# Mutating a helical minibinder against a DUF695 protein

The starting design is a 94-residue minibinder with three helices, and the model cannot settle on how it sits against its target, a DUF695 domain-containing protein from Hymenobacteraceae. All structures and effects on binding described here come from structure prediction, not from laboratory measurement.

Target sequence: MKIEKLKMELGAPEYGWLPVKLTFGDFDLQFKASDVPANPIDQLITSLRNVIKGINTEVWWHLEPEGYYFEFERISDKYRFKISFEDSDNTQRKEFFELDGDFKSVILPIYRAIVKFIAQPHNPYNWPQTNKLEAEELVGLVKEIKTT

Starting design: MSEEEVRELEERLEELEEELEELRREFERMLEEGASLEEFDRLIQKVKGLMLRVRALEAESGEAEEIRRRAREVAKEVYELIRRIRRRMEELEQ

Structure prediction before any mutation:
Amino acid sequence: MKIEKLKMELGAPEYGWLPVKLTFGDFDLQFKASDVPANPIDQLITSLRNVIKGINTEVWWHLEPEGYYFEFERISDKYRFKISFEDSDNTQRKEFFELDGDFKSVILPIYRAIVKFIAQPHNPYNWPQTNKLEAEELVGLVKEIKTT
Amino acid sequence: MSEEEVRELEERLEELEEELEELRREFERMLEEGASLEEFDRLIQKVKGLMLRVRALEAESGEAEEIRRRAREVAKEVYELIRRIRRRMEELEQ
């Protein structure tokens, strides 16, 4: 029996645009996100750190002018991951994907994409540098959870 | 929202529009004079800083629809300038 697995892929950024791919079963979302006004990878790192600590959080993926929002909630030992779209007028946010699961099924696949991305050197003209302290804290938190 | 609050937002928006025009003129001068990659990088950081302020003003506009609409138009213009600067930096890197 095949179990649906969340998978996130972060591509090679080019001149401030980051390719993002997210799949879960037949669900397939692909887009390119801008590093303006703020680096979404830093937002993603902060969001995972916070949701592990029980603080609901979100990431804004700006597409100029539309946007996707990744929203994370923690309920006891379960996690809820939601994706919403906001059109060019920024008037309504419409949810179109939701996944409930444990740490391993929701958080870990996203974390792995982050680690792979930050392990690669990026030309600063293509993508801003990651907040090193926040990234190191996230790695530490995940290691603690994986060993318990 | 009070008339005074709306007037203050309009004044801030006008200041941001003026800053955008100054940054555009700086970019054009740099193109004409042949600036370095490092100089364009410093310019793009200024333009990114402007974007943060424009988006903050948009968020503060609340129900003041015309101010919010105009702030969004300024944001689109700032994104266009960023794209132009990035294209020039790409050309210089090659």

Each design mutates the best design so far and is compared with it. Residues belong to the binder unless marked as the target's.

## Design 1: E17R+E58R

How would you describe the impact of E17R+E58R on binding?

Prediction: Negative, most likely. Glutamates on helices 1 and 2 become arginines, reversing both charges. The binder has no reliable placement before or after, so contacts cannot explain the decline. The starting design stays.

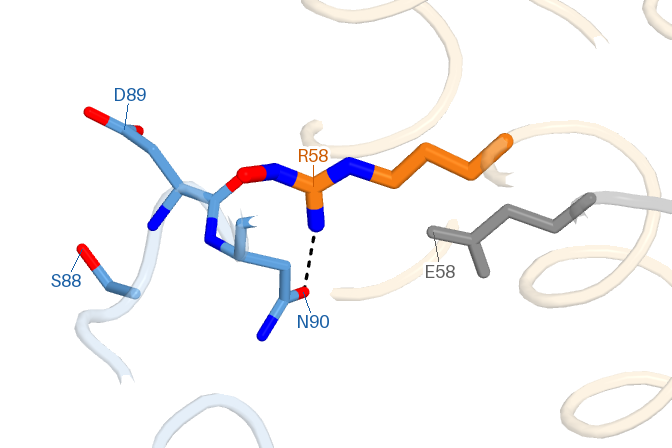
E58R near target S88, D89 and N90, with the old side chain gray, the new one orange and target residues blue. Each close-up shows one of several predicted models, with close polar atoms joined by dashes; the discussion ignores those that don't recur across predictions.

## Design 2: E90K

Could you tell me whether E90K is likely to hurt the interaction with the target?

Prediction: No, it should actually help. The binder now takes a defined position, with K90 on helix 3 forming a salt bridge to target E14 and lying against target Y15. A glutamate here may have been repelled by that acidic neighbor, whereas lysine offers an opposite charge and a hydrocarbon stem for the ring. E90K is carried forward.

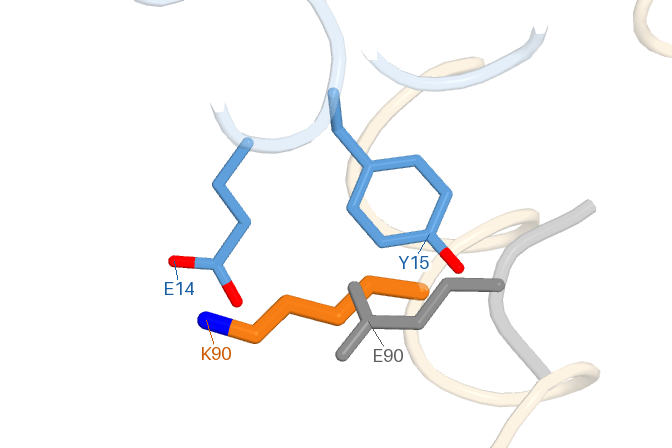
E90K with target E14 and Y15.

## Design 3: M51A

Is the M51A variant likely to gain or lose affinity for the target?

Prediction: Likely to gain affinity. M51 on helix 2 rests on target V36 and P37, which alanine only grazes. R55 now reaches target P37, while Y79 loses its hydrogen bond to target H62. Perhaps methionine crowds this spot, and trimming it lets the helix settle. M51A is kept.

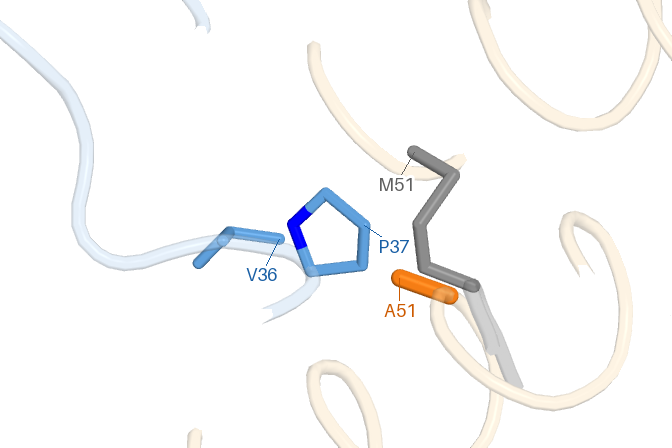
M51A with target V36 and P37.

## Design 4: R86I+K90I

Is R86I+K90I likely to strengthen binding?

Prediction: No, it probably weakens it greatly. R86 on helix 3 hydrogen-bonds to target S34 and the backbone of target Y15 and G16, lies against target Y15, G16 and W17, and forms salt bridges with target D35 and E64. Isoleucine keeps only the contact with target Y15, a ring that position 90 touches before and after.

Y79 gains packing on target P37, and R83 on target W17, apparently too little to compensate. The lost polar network is the likely cause, though the mutations are not separated. Both are dropped.

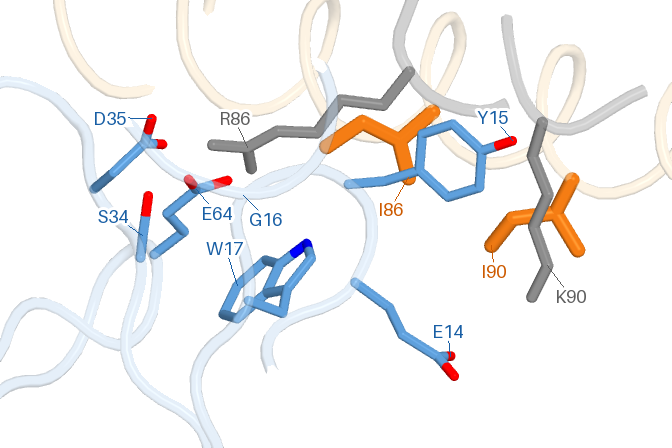
R86I+K90I with target E14, Y15, G16, W17, S34, D35 and E64.

## Design 5: K48M+E93L

Does K48M+E93L raise, lower or preserve binding to the target?

Prediction: It should lower it sharply. K48 on helix 2 pairs with target D35 and leans on target V36. E93, in the terminal loop, hydrogen-bonds to target Y15 and N123 and also rests against that tyrosine. The nonpolar replacements cannot make these polar bonds, and the model no longer places the binder with confidence. Either mutation could be responsible, and neither is kept.

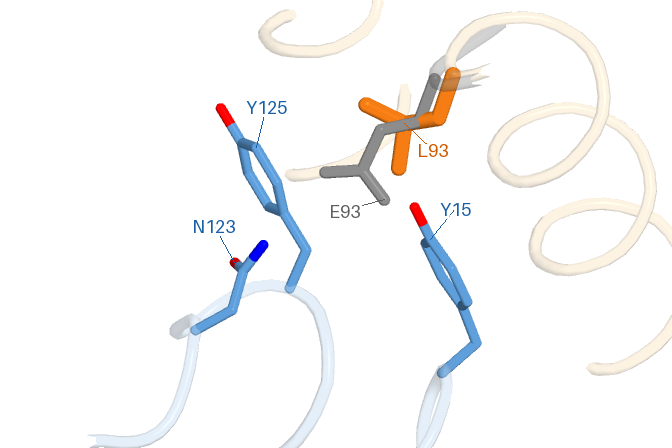
E93L with target Y15, N123 and Y125, the variant laid onto the earlier design's pose.

## Design 6: R86N+K90L

What's the binding verdict on R86N+K90L?

Prediction: Unfavorable, with weaker binding expected. Asparagine is polar but short and uncharged, and N86 gives up the arginine's network, merely brushing target Y125. L90 touches target Y15, as lysine does, and adds target Y125, while D41 loses contact with that residue. Polarity alone seems insufficient at position 86. The best design so far is unchanged.

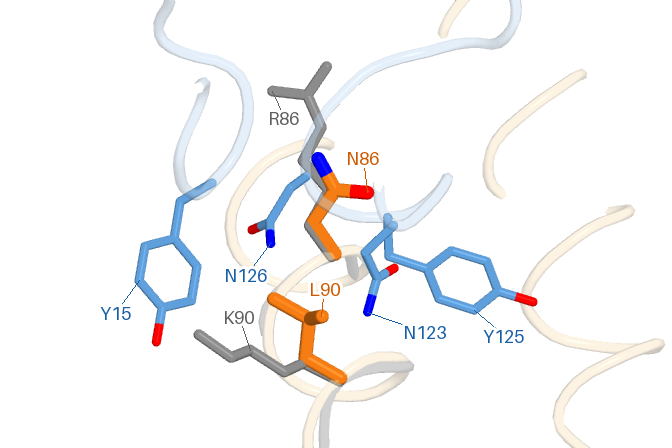
R86N+K90L with target Y15, N123, Y125 and N126, the old binder laid onto the new pose.

## Design 7: R86K+K90E

How would you describe the effect of R86K+K90E on binding?

Prediction: Negative, most likely. K86 retains the bonds to target G16, S34, D35 and E64 but loses touch with target Y15 and W17. E90 still lies on target Y15. Elsewhere, K76 gains a salt bridge to target D89 and R83 packs against target E64, while R55 leaves target P37.

Lysine may be an incomplete substitute for arginine's broad, flat tip, but this design also undoes the helpful E90K, so the cause is uncertain. The pair is discarded.

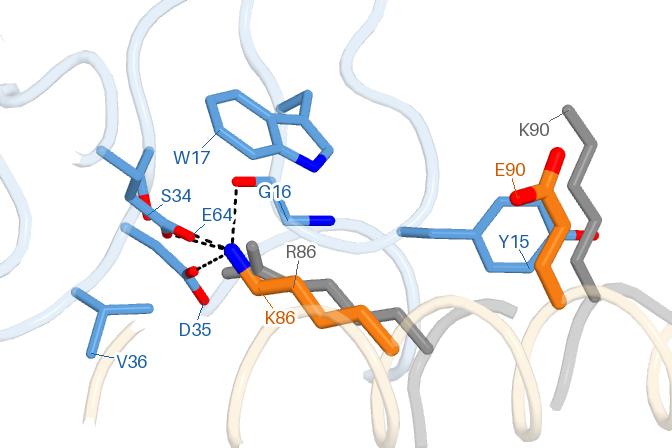
R86K+K90E with target Y15, G16, W17, S34, D35, V36 and E64.

## Design 8: K48L

Could you let me know whether K48L is likely to hurt the interaction?

Prediction: Yes, it likely hurts it badly. With leucine in place of the lysine that contacts target D35 and V36, the binder loses its defined placement. This single mutation isolates the importance of K48. Leucine could suit a valine neighbor but cannot pair with aspartate, and the same limitation of methionine may explain design 5. K48 stays.

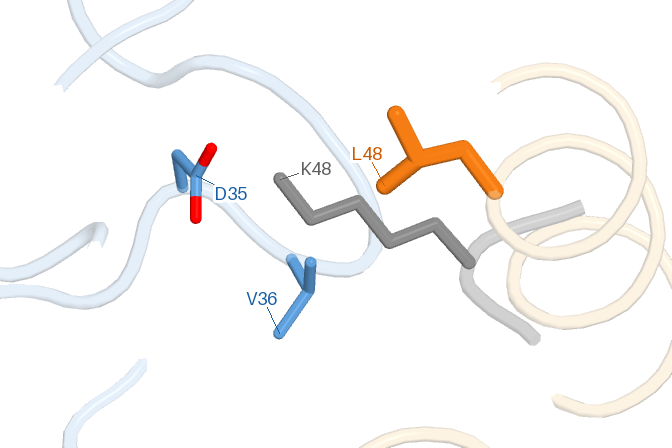
K48L with target D35 and V36.

## Design 9: R86K+K90R

Assess whether the R86K+K90R variant is likely to gain or lose affinity.

Prediction: Likely to lose affinity. Of the arginine's network, K86 keeps only the salt bridge to target D35. R90 lies on target Y15 as lysine does, and A51 gains packing on target P37. Both positions remain positive, which suggests that side-chain shape matters as well as charge. The swap is not kept.

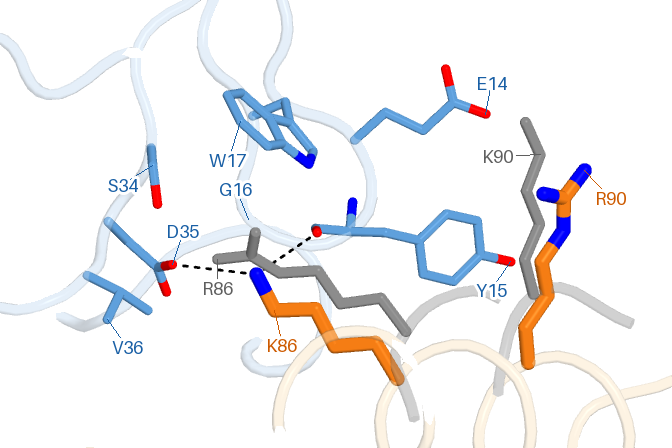
R86K+K90R with target E14, Y15, G16, W17, S34, D35 and V36.

## Design 10: D41F+E58K

Is D41F+E58K likely to strengthen binding?

Prediction: Yes, likely. On helix 2, D41 touches target Y125, whereas F41 covers both target P124 and Y125, rings that suit an aromatic partner. E58 has no lasting contact, but K58 hydrogen-bonds to target N90. R72 also gains packing on target D89. Either mutation could supply the benefit, and both are carried forward.

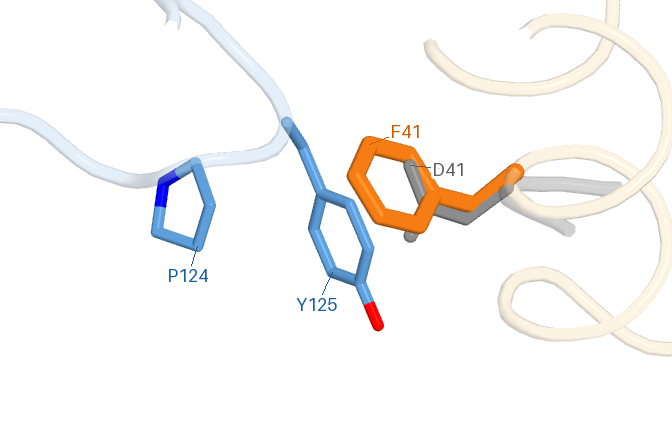
D41F with target P124 and Y125.

## Design 11: L37Q+E77Q

Indicate whether L37Q+E77Q raises, lowers or preserves binding.

Prediction: It is expected to raise it. Q37 on helix 2 keeps leucine's contact with target Y125, and its amide adds a hydrogen bond to target Y15. Position 77 on helix 3 makes no consistent contact either way. R72 loses packing on target N90, and E93 its hydrogen bond to target N123.

The new bond is a plausible explanation, but removing a negative charge near this acidic site could also help. Both mutations are kept.

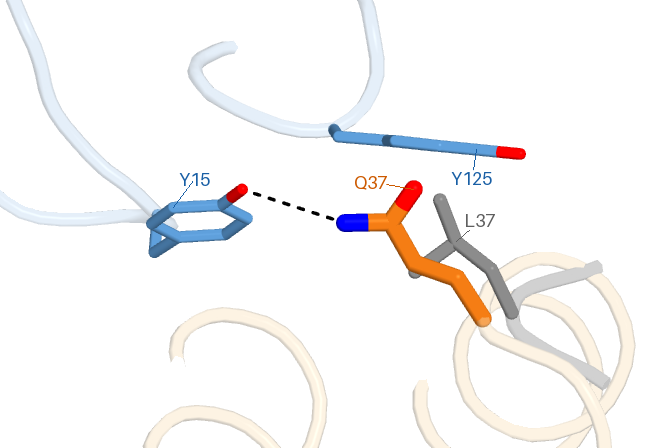
L37Q with target Y15 and Y125.

## Design 12: E38D

What's the binding verdict on E38D?

Prediction: Indifferent, with no real change expected. E38 on helix 2 only skims target Y125, while the shorter aspartate hydrogen-bonds to it. An added bond need not pay off, perhaps because it replaces equally good bonds to water. E38 is retained.

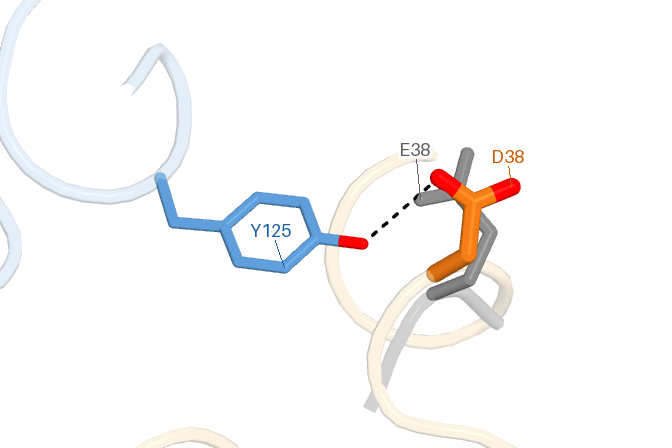
E38D with target Y125.

## Design 13: R55V

How would you describe the impact of R55V on binding?

Prediction: Positive, most likely. Both arginine and valine at this helix 2 position rest on target W60, and Y79 regains its hydrogen bond to target H62. A compact nonpolar side chain may cover the tryptophan without the cost of confining a long, charged one. R55V is carried forward.

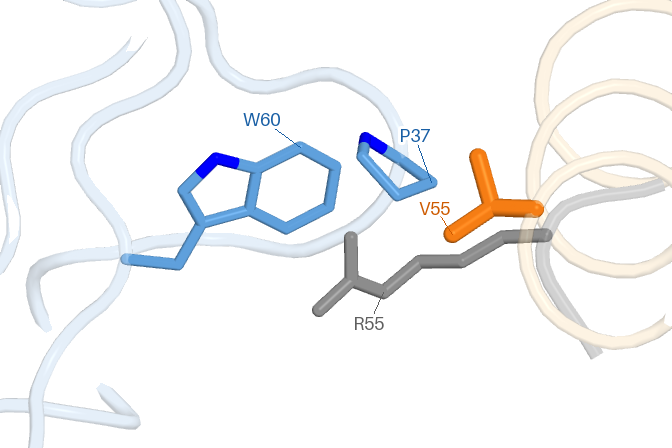
R55V with target P37 and W60.

## Design 14: K76L+R83D

Could you tell me whether K76L+R83D is likely to hurt the interaction?

Prediction: No, it should actually help. On helix 3, position 76 trades a salt bridge with target D89 for leucine packing on target P65. Position 83 gives up its salt bridge with target E64, and the aspartate finds no regular partner.

V55 gains contact with target P37, and R72 gains hydrogen bonds to target N90 and the backbone of target S88, while K58 loses its bond to target N90. Better packing and the repositioned R72 may outweigh the lost bridges, though neither mutation is tested alone. Both are kept.

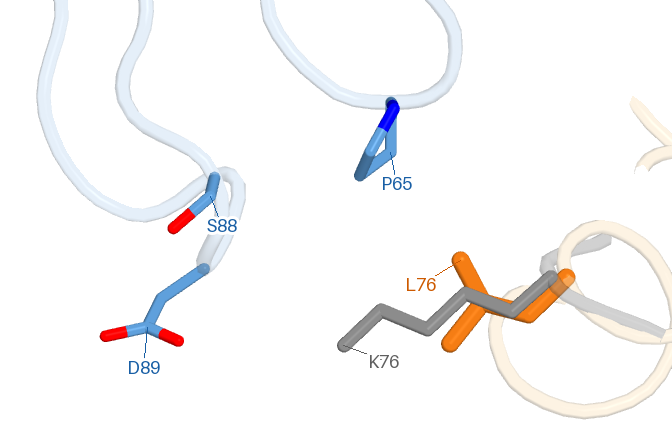
K76L with target P65, S88 and D89.

## Design 15: Q37A+R86P

Is the Q37A+R86P variant likely to gain or lose affinity?

Prediction: Likely to lose a great deal of affinity. A37 cannot hydrogen-bond to target Y15 and hardly reaches target Y125. P86 keeps only the packing on target Y15, and proline may also distort helix 3. R72 loses its contacts with target N90 and its bond to the backbone of target D89, while Y79 gains a bond to the backbone of target V36. Losing R86 probably matters most, although Q37A may contribute. Neither is kept.

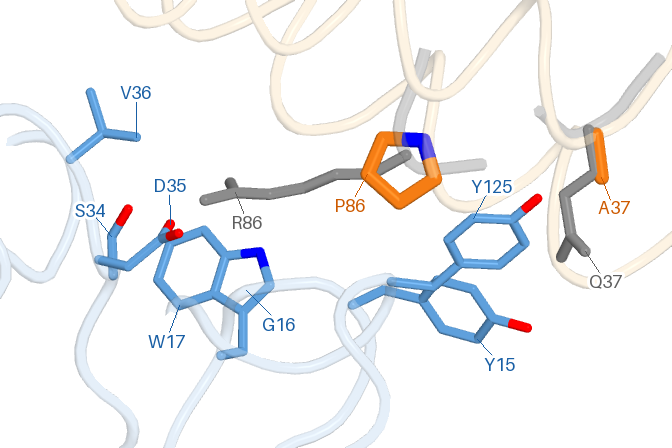
Q37A+R86P with target Y15, G16, W17, S34, D35, V36 and Y125.

## The resulting binder

Design 14 is the best overall, carrying L37Q+D41F+M51A+R55V+E58K+K76L+E77Q+R83D+E90K. It is predicted to bind far better than the start, through a confidently modelled interface on helices 2 and 3.

Final sequence: MSEEEVRELEERLEELEEELEELRREFERMLEEGASQEEFFRLIQKVKGLALRVVALKAESGEAEEIRRRAREVALQVYELIDRIRRRMKELEQ

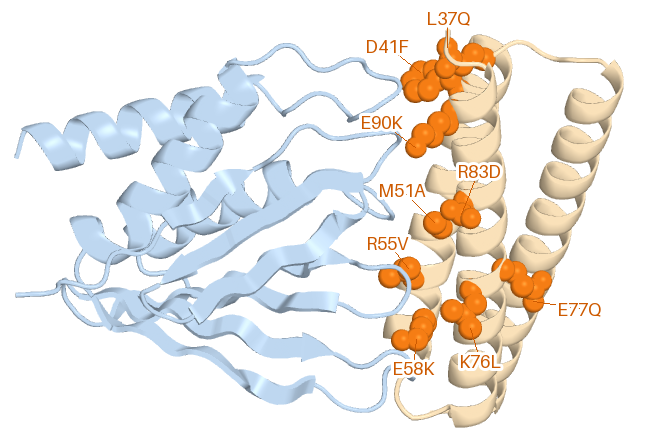
The final complex, with the target pale blue, the binder pale orange and side chains that differ from the start as orange spheres.

## What this target wants

The predictions favor positive side chains at specific acidic spots: K48 at target D35, R86 at target D35 and E64 and the neighboring backbone, and K90 near target E14. The evidence for K48 and K90 includes single mutations, while R86 is only ever replaced alongside another residue.

Around these, the predictions favor nonpolar and aromatic packing: F41 on target P124 and Y125, L52 and V55 on target P37, V55 also on target W60, and L76 on target P65. Y79 and I82 cover target V36, and M89 lies on target Y15 and Y125. Position 51 does better with a small alanine than with methionine. Polar side chains complete the edges, with Q37 and E93 bonding to target Y15, and R72 to the target loop from S88 to N90.

The modelled results argue against nonpolar residues at position 48, replacing R86 even with lysine, and glutamate at position 90. They also caution against valuing every polar bond equally, since the hydrogen bond from D38 brings no predicted gain and the salt bridges from K76 and R83 appear dispensable.